The target is a DUF4919 domain-containing protein from Algoriphagus. Its binding site is mostly helical, with aromatic and aliphatic side chains set among polar ones, and the binder is a 114-residue nanobody. All structures here come from modelling, and every effect on binding is a prediction from scoring those models, not a measurement.

Target sequence: MKLKNLLFLLWFISIGLSSPLLAQNFSYEQEFEEYLSRSEDPQSEFFYENLLLRFNQGDTTLNSRDILHLLIGFTQKEEFKPYEYFRKERDIYSLVEDNQYEKALNAADSLLAKVPVSQQTILSKAAALYYLEMKDESGLEIWKFNKIMEAMAWSGDGTSPETAFFALGPADGQNFIQLFLGQSIGTMGSGSDKYGNFVDILEMVFIDETGQQKAAPVYFQIEHASKTLEEMLKGIDN

Starting nanobody: QVQLQESGGGLVQAGGSLRLSCAASGSSIRGELVGWYRQAPGKQREFVAISLPGFMIYAGSVKGRFTISRDNAKNTVYLQMNSLEPEDTAVYYCNVDIDRKEYWGQGTQVTVSA

Structure prediction before any mutation:
Amino acid sequence: MKLKNLLFLLWFISIGLSSPLLAQNFSYEQEFEEYLSRSEDPQSEFFYENLLLRFNQGDTTLNSRDILHLLIGFTQKEEFKPYEYFRKERDIYSLVEDNQYEKALNAADSLLAKVPVSQQTILSKAAALYYLEMKDESGLEIWKFNKIMEAMAWSGDGTSPETAFFALGPADGQNFIQLFLGQSIGTMGSGSDKYGNFVDILEMVFIDETGQQKAAPVYFQIEHASKTLEEMLKGIDN
Amino acid sequence: QVQLQESGGGLVQAGGSLRLSCAASGSSIRGELVGWYRQAPGKQREFVAISLPGFMIYAGSVKGRFTISRDNAKNTVYLQMNSLEPEDTAVYYCNVDIDRKEYWGQGTQVTVSA
């Protein structure tokens, strides 16, 4: 049990993610509300609208703490509906796959105006821009995707419910494993941390250095997303 | 300092296969756009394949025969080339875009004989 966890951690480090031996950068239970408060304060350096402008402009001085404030700030926006965008994201992806690059770009711009941190839509836009030979603009979208991934990686170590990676919603944790780490997902489940915050538990499937297939749970903090599902279901009942 | 080293080229008969490798050092390719281009004698460098998160994109002339892949743990990009044809003869270049900067390898020769 402990040896398998150590082997997973060594493999995890080998793919370039933050070591679990680093000091904890973010505690959801203790810091989420503080991050949110700063993101809503026009006098704060972490004011959402200022961070969003800098993010959209590709400001290379943004660090993972800044991007995490941007993500947390988005959880309070009217457009934060992590269980509702998936069809639009799929439609845009399909336009790219069907070689309809200008339509994909237009649709991606429309969705990103409302959901500027949609990981799938950012990538679909990057692909469309690349096909349209707009490489500088495509590079900006790739940069945005990687900044979001880096902020998620900075926010935790993913090895327990209490040190879970921050994720905007379930799809964002799945993207982290599949699109960023390049690994498969086995079983998917959920649980709680010791404070009762809702977490996603995704089994990451990987090949170790000996060629053997291994699996380990990866934890994603999505309490804020679970609350939106409750509100959505209340609206349906009315 | 980002450096790219291609390998795996060589001489092969038509219908054969080769696997090209591009080992990156100095920076991680995780989450980055990576690709393969080629240049035949007397021709412009042309797109072969690229990979970005969620997408793998191929030139029409190689679709179905070539497969791009990556191994983030080894910081390496691959091009599996099957059903090779003489017109696939070219110098093949690895390309990566890291932090909005473009990097190229020195190239590896692929020669396909009839």

Residues are numbered sequentially along each chain, not by an antibody scheme. Edits are always to the nanobody, and each mutant is built on and compared with the template, the best design so far.

The first mutant, p.Arg30Tyr/p.Glu32Tyr/p.Leu33Phe, puts three aromatic rings into CDR1. In the template, Arg30 lies against the target's Ile15 and Phe180 and hydrogen bonds to their backbones, Glu32 hydrogen bonds to target Asn146, and Leu33 rests on target Tyr130. The combination is computed to be strongly unfavorable. No reliable binding pose emerges. The rings may crowd the loop, though none can be blamed individually.

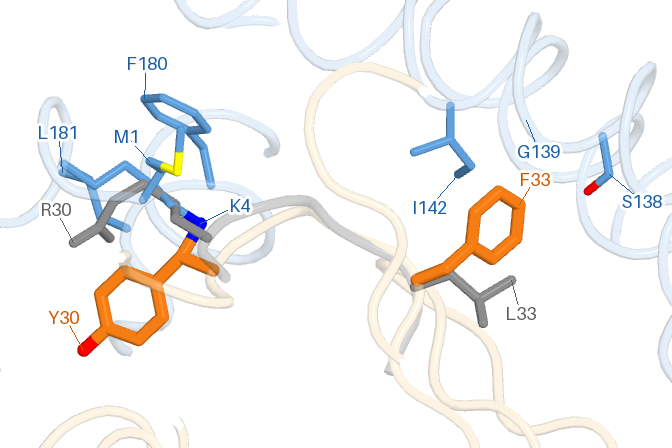
The p.Arg30Tyr and p.Leu33Phe edits with target Ile142, Phe180 and Leu181, showing old side chains in gray, new ones in orange and target residues in blue. Each close-up shows one of several predicted models, with close polar atoms joined by dashes; the description keeps to bonds found in a majority of the models.

Next comes p.Leu33Phe/p.Ile50Trp/p.Arg100Tyr. Leu33 and CDR2's Ile50 both touch target Tyr130, while Arg100 in CDR3 lies along target Gly139, Leu140 and Trp143. This mutant is far inferior by the score, and its placement is uncertain. Enlarging two neighbors of the same tyrosine plausibly asks for more room than exists.

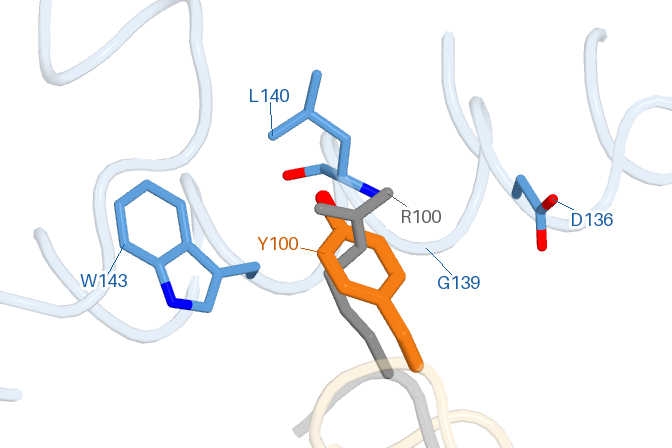
The p.Arg100Tyr edit, overlaid on the template's pose, with target Gly139, Leu140 and Trp143.

In p.Arg30Thr/p.Leu52Lys/p.Phe55Arg, the CDR1 arginine gives way to a short residue and CDR2 gains two positive charges. Leu52 contacts target Ala126, Ala127 and Ile142, and Phe55 nestles among target Tyr93, Val96, Leu123, Ser124 and Ala127. The result is computed to be very unfavorable, with no dependable pose. Burying charges against such a nonpolar surface is a likely cost.

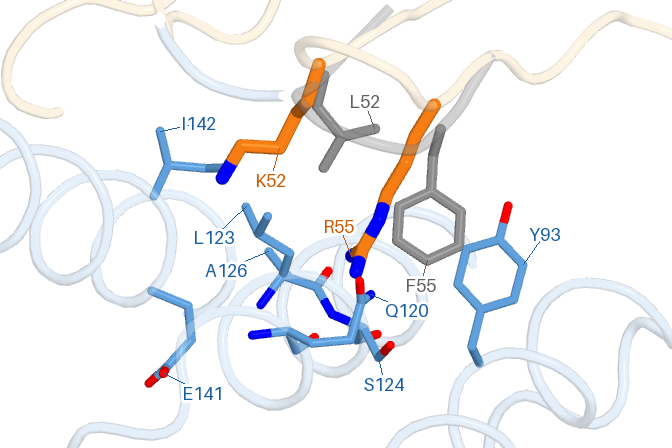
The p.Phe55Arg and p.Leu52Lys edits, overlaid on the template's pose, with target Tyr93, Leu123, Ala126 and Ile142.

The single edit p.Phe55Gln replaces the ring in that same pocket with a neutral amide. By the score it is markedly inferior, and the model cannot settle on a binding arrangement. Since nothing else changes, the pocket appears to depend on a broad hydrophobic side chain.

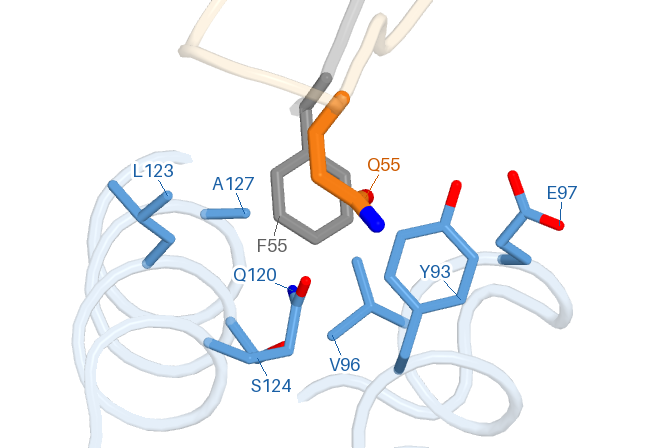
The p.Phe55Gln edit with target Tyr93, Val96, Leu123 and Ala127.

The mutant p.Arg30Met/p.Ile57Leu/p.Lys101Asn touches all three CDRs. Arg30 has its backbone hydrogen bonds to the target, Ile57 leans on target Tyr131, and Lys101 has no lasting partner. The set is computed to be favorable and becomes the template. Met30 gives up the hydrogen bonds and settles against target Phe180 and Leu181, Leu57 reaches both Tyr130 and Tyr131, and Asn101 stays unengaged. Better nonpolar fit is a reasonable explanation, but the credit cannot be divided among the edits.

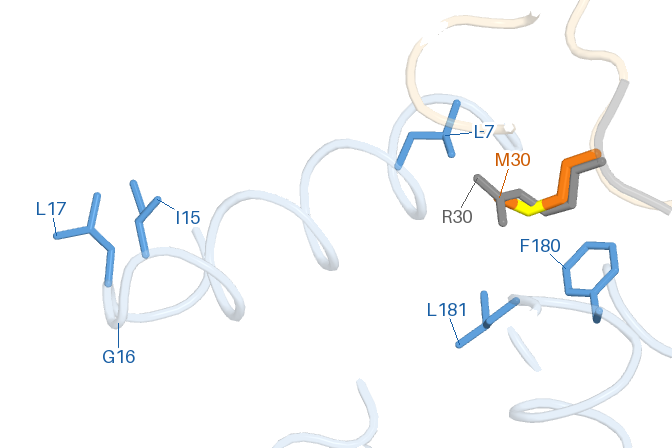
The p.Arg30Met edit with target Ile15, Phe180 and Leu181.

With p.Phe55Trp, the ring between target Tyr93, Val96, Leu123, Ser124 and Ala127 becomes an indole. This mutant is superior by the score and is carried forward. Trp55 keeps those neighbors, reaches target Glu97 and hydrogen bonds to the backbone of Leu123. Nearby, the binder's Leu57 takes over contact with Ala127 from Leu52, and its Tyr58 gains a backbone hydrogen bond to target Tyr131. Tryptophan probably fills the pocket more fully while offering a ring NH that phenylalanine lacks.

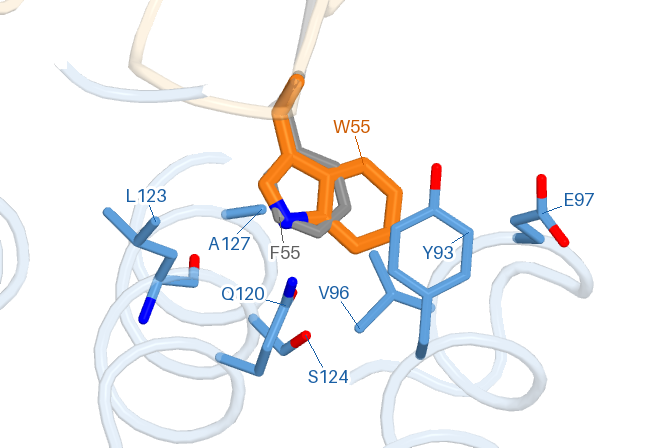
The p.Phe55Trp edit with target Tyr93, Val96, Glu97 and Leu123.

Then comes p.Leu33Tyr/p.Tyr58Ile/p.Glu102Asp. Leu33 touches target Tyr130, Tyr58 makes the backbone bond just described, and Glu102 forms a salt bridge with target Lys135. Together the edits are computed to be highly unfavorable. Yet the backbone bond and salt bridge both survive, and Tyr33 adds contacts with target Ser138, Gly139 and Ile142, including hydrogen bonds to Ser138. Binder Leu52 loses target Ala126, but the contacts do not really explain so large a drop.

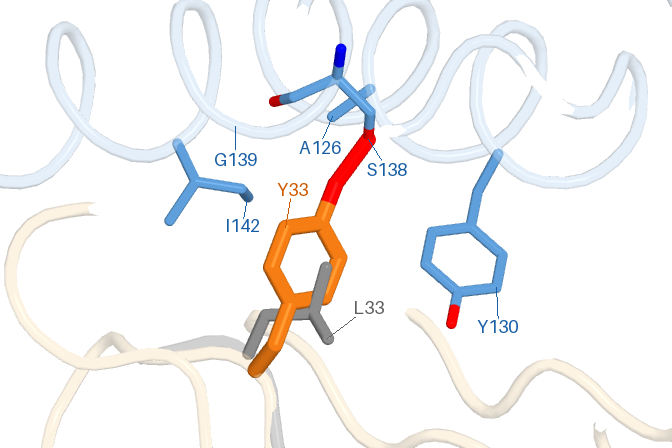
The p.Leu33Tyr edit with target Tyr130, Ser138, Gly139 and Ile142.

In p.Met30Leu/p.Ile50Asn/p.Arg100Leu, the outgoing residues touch target Phe180, Tyr130 and the Leu140 and Trp143 pair, respectively. The score puts this mutant far below the template. Leu30 retains Phe180, Asn50 hydrogen bonds to Tyr130, and Leu100 meets target Gly58, Thr60 and Trp143. Binder Asp99 gains a hydrogen bond to Trp143 and a salt bridge to target Lys147, but Leu57 loses Ala127 and Glu32 comes close to the target's like-charged Glu150. That repulsion, or a polar residue in Ile50's place, may outweigh the new bonds.

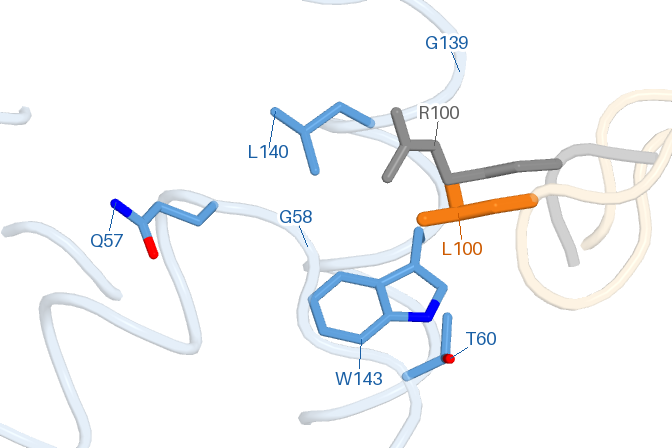
The p.Arg100Leu edit with target Gly58, Thr60, Leu140 and Trp143.

Back in CDR1, p.Ser28Pro/p.Gly31Arg/p.Glu32Leu alters a serine with no stable contact, a glycine whose backbone hydrogen bonds to target Asn146, and a glutamate that now only grazes Ile142 and Asn146. It is computed to be unfavorable by a wide margin. Arg31 forms a salt bridge with target Glu150, but the Asn146 bond disappears and Met30 leaves Phe180. Neither Pro28 nor Leu32 finds a partner. The loop may have shifted out of a shape that suits the site.

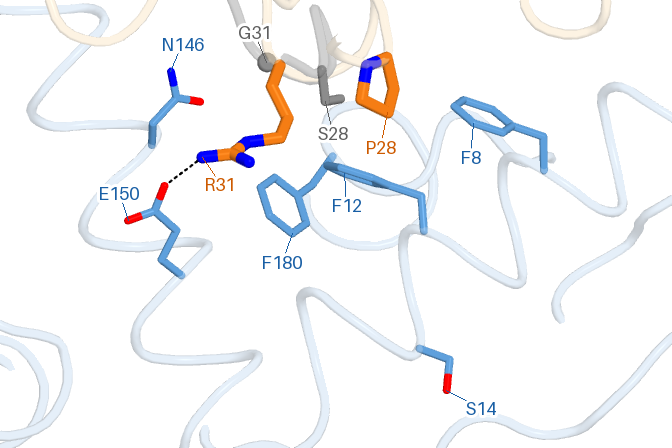
The p.Gly31Arg and p.Ser28Pro edits with target Asn146, Glu150 and Phe180.

The edit p.Leu57Lys puts a charge where leucine lies across target Ala127, Tyr130 and Tyr131. It proves much inferior by the score, and no trustworthy pose is found. This patch accommodates isoleucine or leucine, so it probably needs nonpolar cover that lysine supplies poorly.

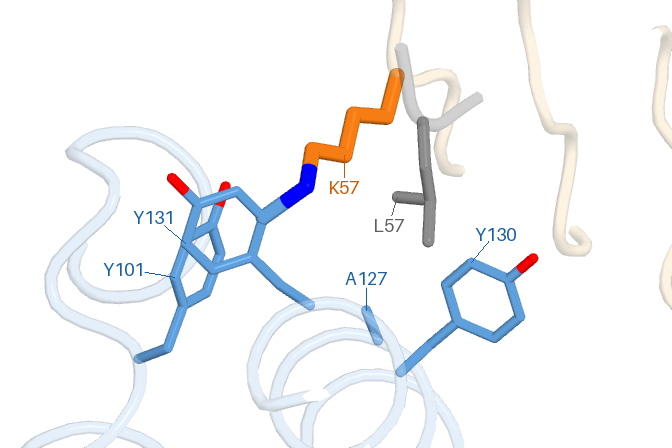
The p.Leu57Lys edit with target Ala127, Tyr130 and Tyr131.

The mutant p.Leu33Gly/p.Tyr58Phe/p.Asp99Tyr removes a side chain touching target Tyr130, drops the hydroxyl from the residue backbone-bonded to Tyr131, and replaces an aspartate that just brushes Trp143. It is computed to be favorable, and all three edits enter the template. Tyr99 spreads over target Gly58, Thr60, Gly139, Leu140 and Trp143. Phe58 keeps the backbone bond, and Gly33 only skims Ile142. Binder residues Leu52, Pro53 and Arg100 lose Ala126, Leu179 and Trp143, respectively. The new aromatic contact could more than repay those losses, although this mutant does not isolate it.

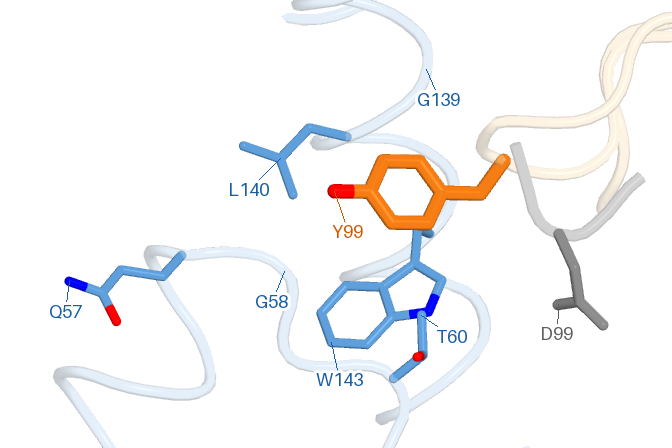
The p.Asp99Tyr edit with target Gly58, Thr60, Leu140 and Trp143.

In p.Met30Phe, a ring replaces the flexible chain lying against target Phe180 and Leu181. The change is computed to be sharply unfavorable. Phe30 makes only glancing contact with Phe180, and new contacts from binder Leu52, Pro53 and Tyr99 do not compensate. Methionine can probably follow this surface in a way a rigid ring cannot.

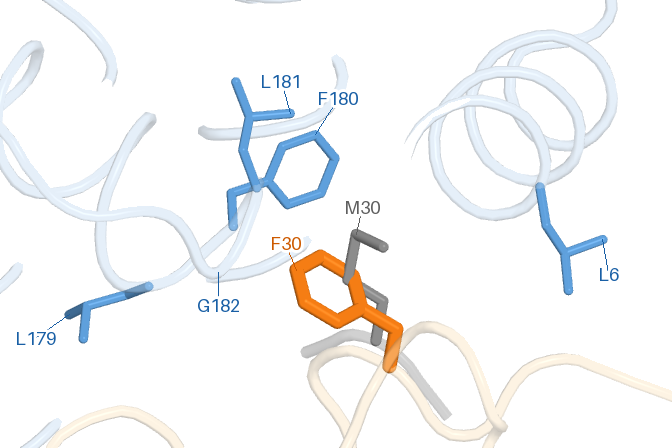
The p.Met30Phe edit with target Leu179, Phe180 and Leu181.

The combination p.Pro53Leu/p.Phe58Tyr/p.Tyr99Phe changes the proline against target Leu123 and Phe145, the residue backbone-bonded to Tyr131, and the ring spanning Gly58 to Trp143. It is substantially inferior by the score. Leu53 keeps its neighbors and adds target Ile142, Tyr58 keeps the bond, and Phe99 loses only Gly58. These modest shifts leave the drop unexplained, though losing proline's rigidity or tyrosine's hydroxyl might matter.

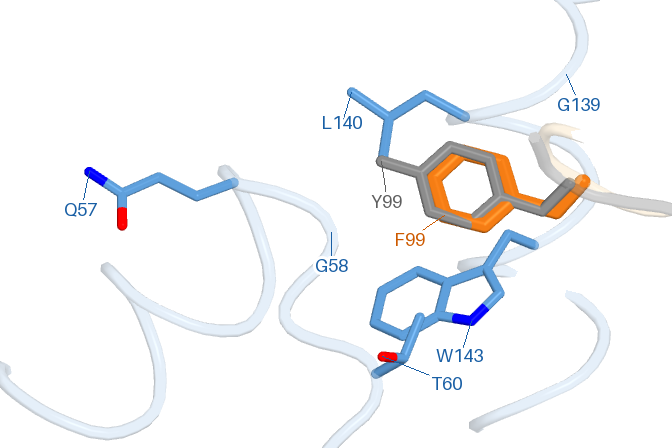
The p.Tyr99Phe edit with target Gly58, Thr60, Leu140 and Trp143.

On its own, p.Tyr99Met exchanges the ring covering target Gly58, Thr60, Gly139, Leu140 and Trp143 for a slender nonpolar chain. It is computed to be heavily unfavorable. Met99 retains only a faint touch on Trp143, suggesting that this position needs tyrosine's breadth and that hydrophobicity alone is insufficient.

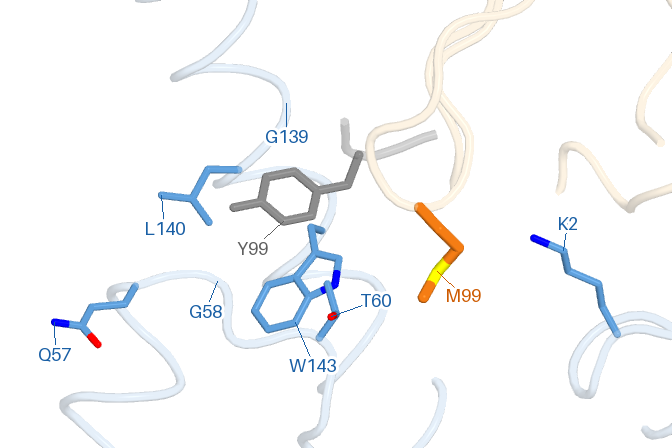
The p.Tyr99Met edit with target Gly58, Thr60, Leu140 and Trp143.

The best design overall is therefore p.Arg30Met/p.Leu33Gly/p.Phe55Trp/p.Ile57Leu/p.Tyr58Phe/p.Asp99Tyr/p.Lys101Asn. It is far superior to the starting nanobody by the score, and its interface is predicted with confidence.

Final nanobody: QVQLQESGGGLVQAGGSLRLSCAASGSSIMGEGVGWYRQAPGKQREFVAISLPGWMLFAGSVKGRFTISRDNAKNTVYLQMNSLEPEDTAVYYCNVDIYRNEYWGQGTQVTVSA

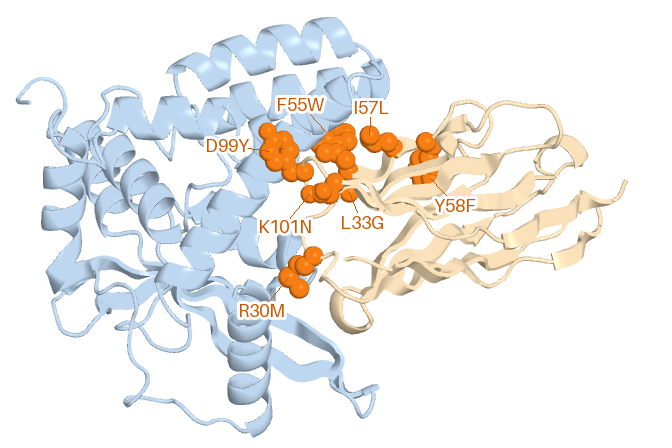
The final complex, with the target in pale blue, the binder in pale orange and side chains that differ from the start as orange spheres.

For this target, the predictions favor well-fitted nonpolar contacts supported by a few hydrogen bonds. Single edits make the clearest case for four binder positions: tryptophan at 55 in the pocket around target Leu123, an aliphatic residue at 57 against Tyr130 and Tyr131, tyrosine at 99 beside Leu140 and Trp143, and flexible methionine at 30 on Phe180 and Leu181. Around them, the binder's Phe47, Ile50, Leu52 and Pro53 cover target Tyr130, Ile142, Leu123 and Phe145, while Gly31, Tyr37, Phe58 and Asn72 supply hydrogen bonds.

The predictions disfavor polar or charged replacements at 55 and 57, a rigid ring at 30 and a slim chain at 99. Aromatics at 33 also fare poorly, though they appear only alongside other edits. An added salt bridge or hydrogen bond is no guarantee of better predicted binding when the surrounding fit suffers.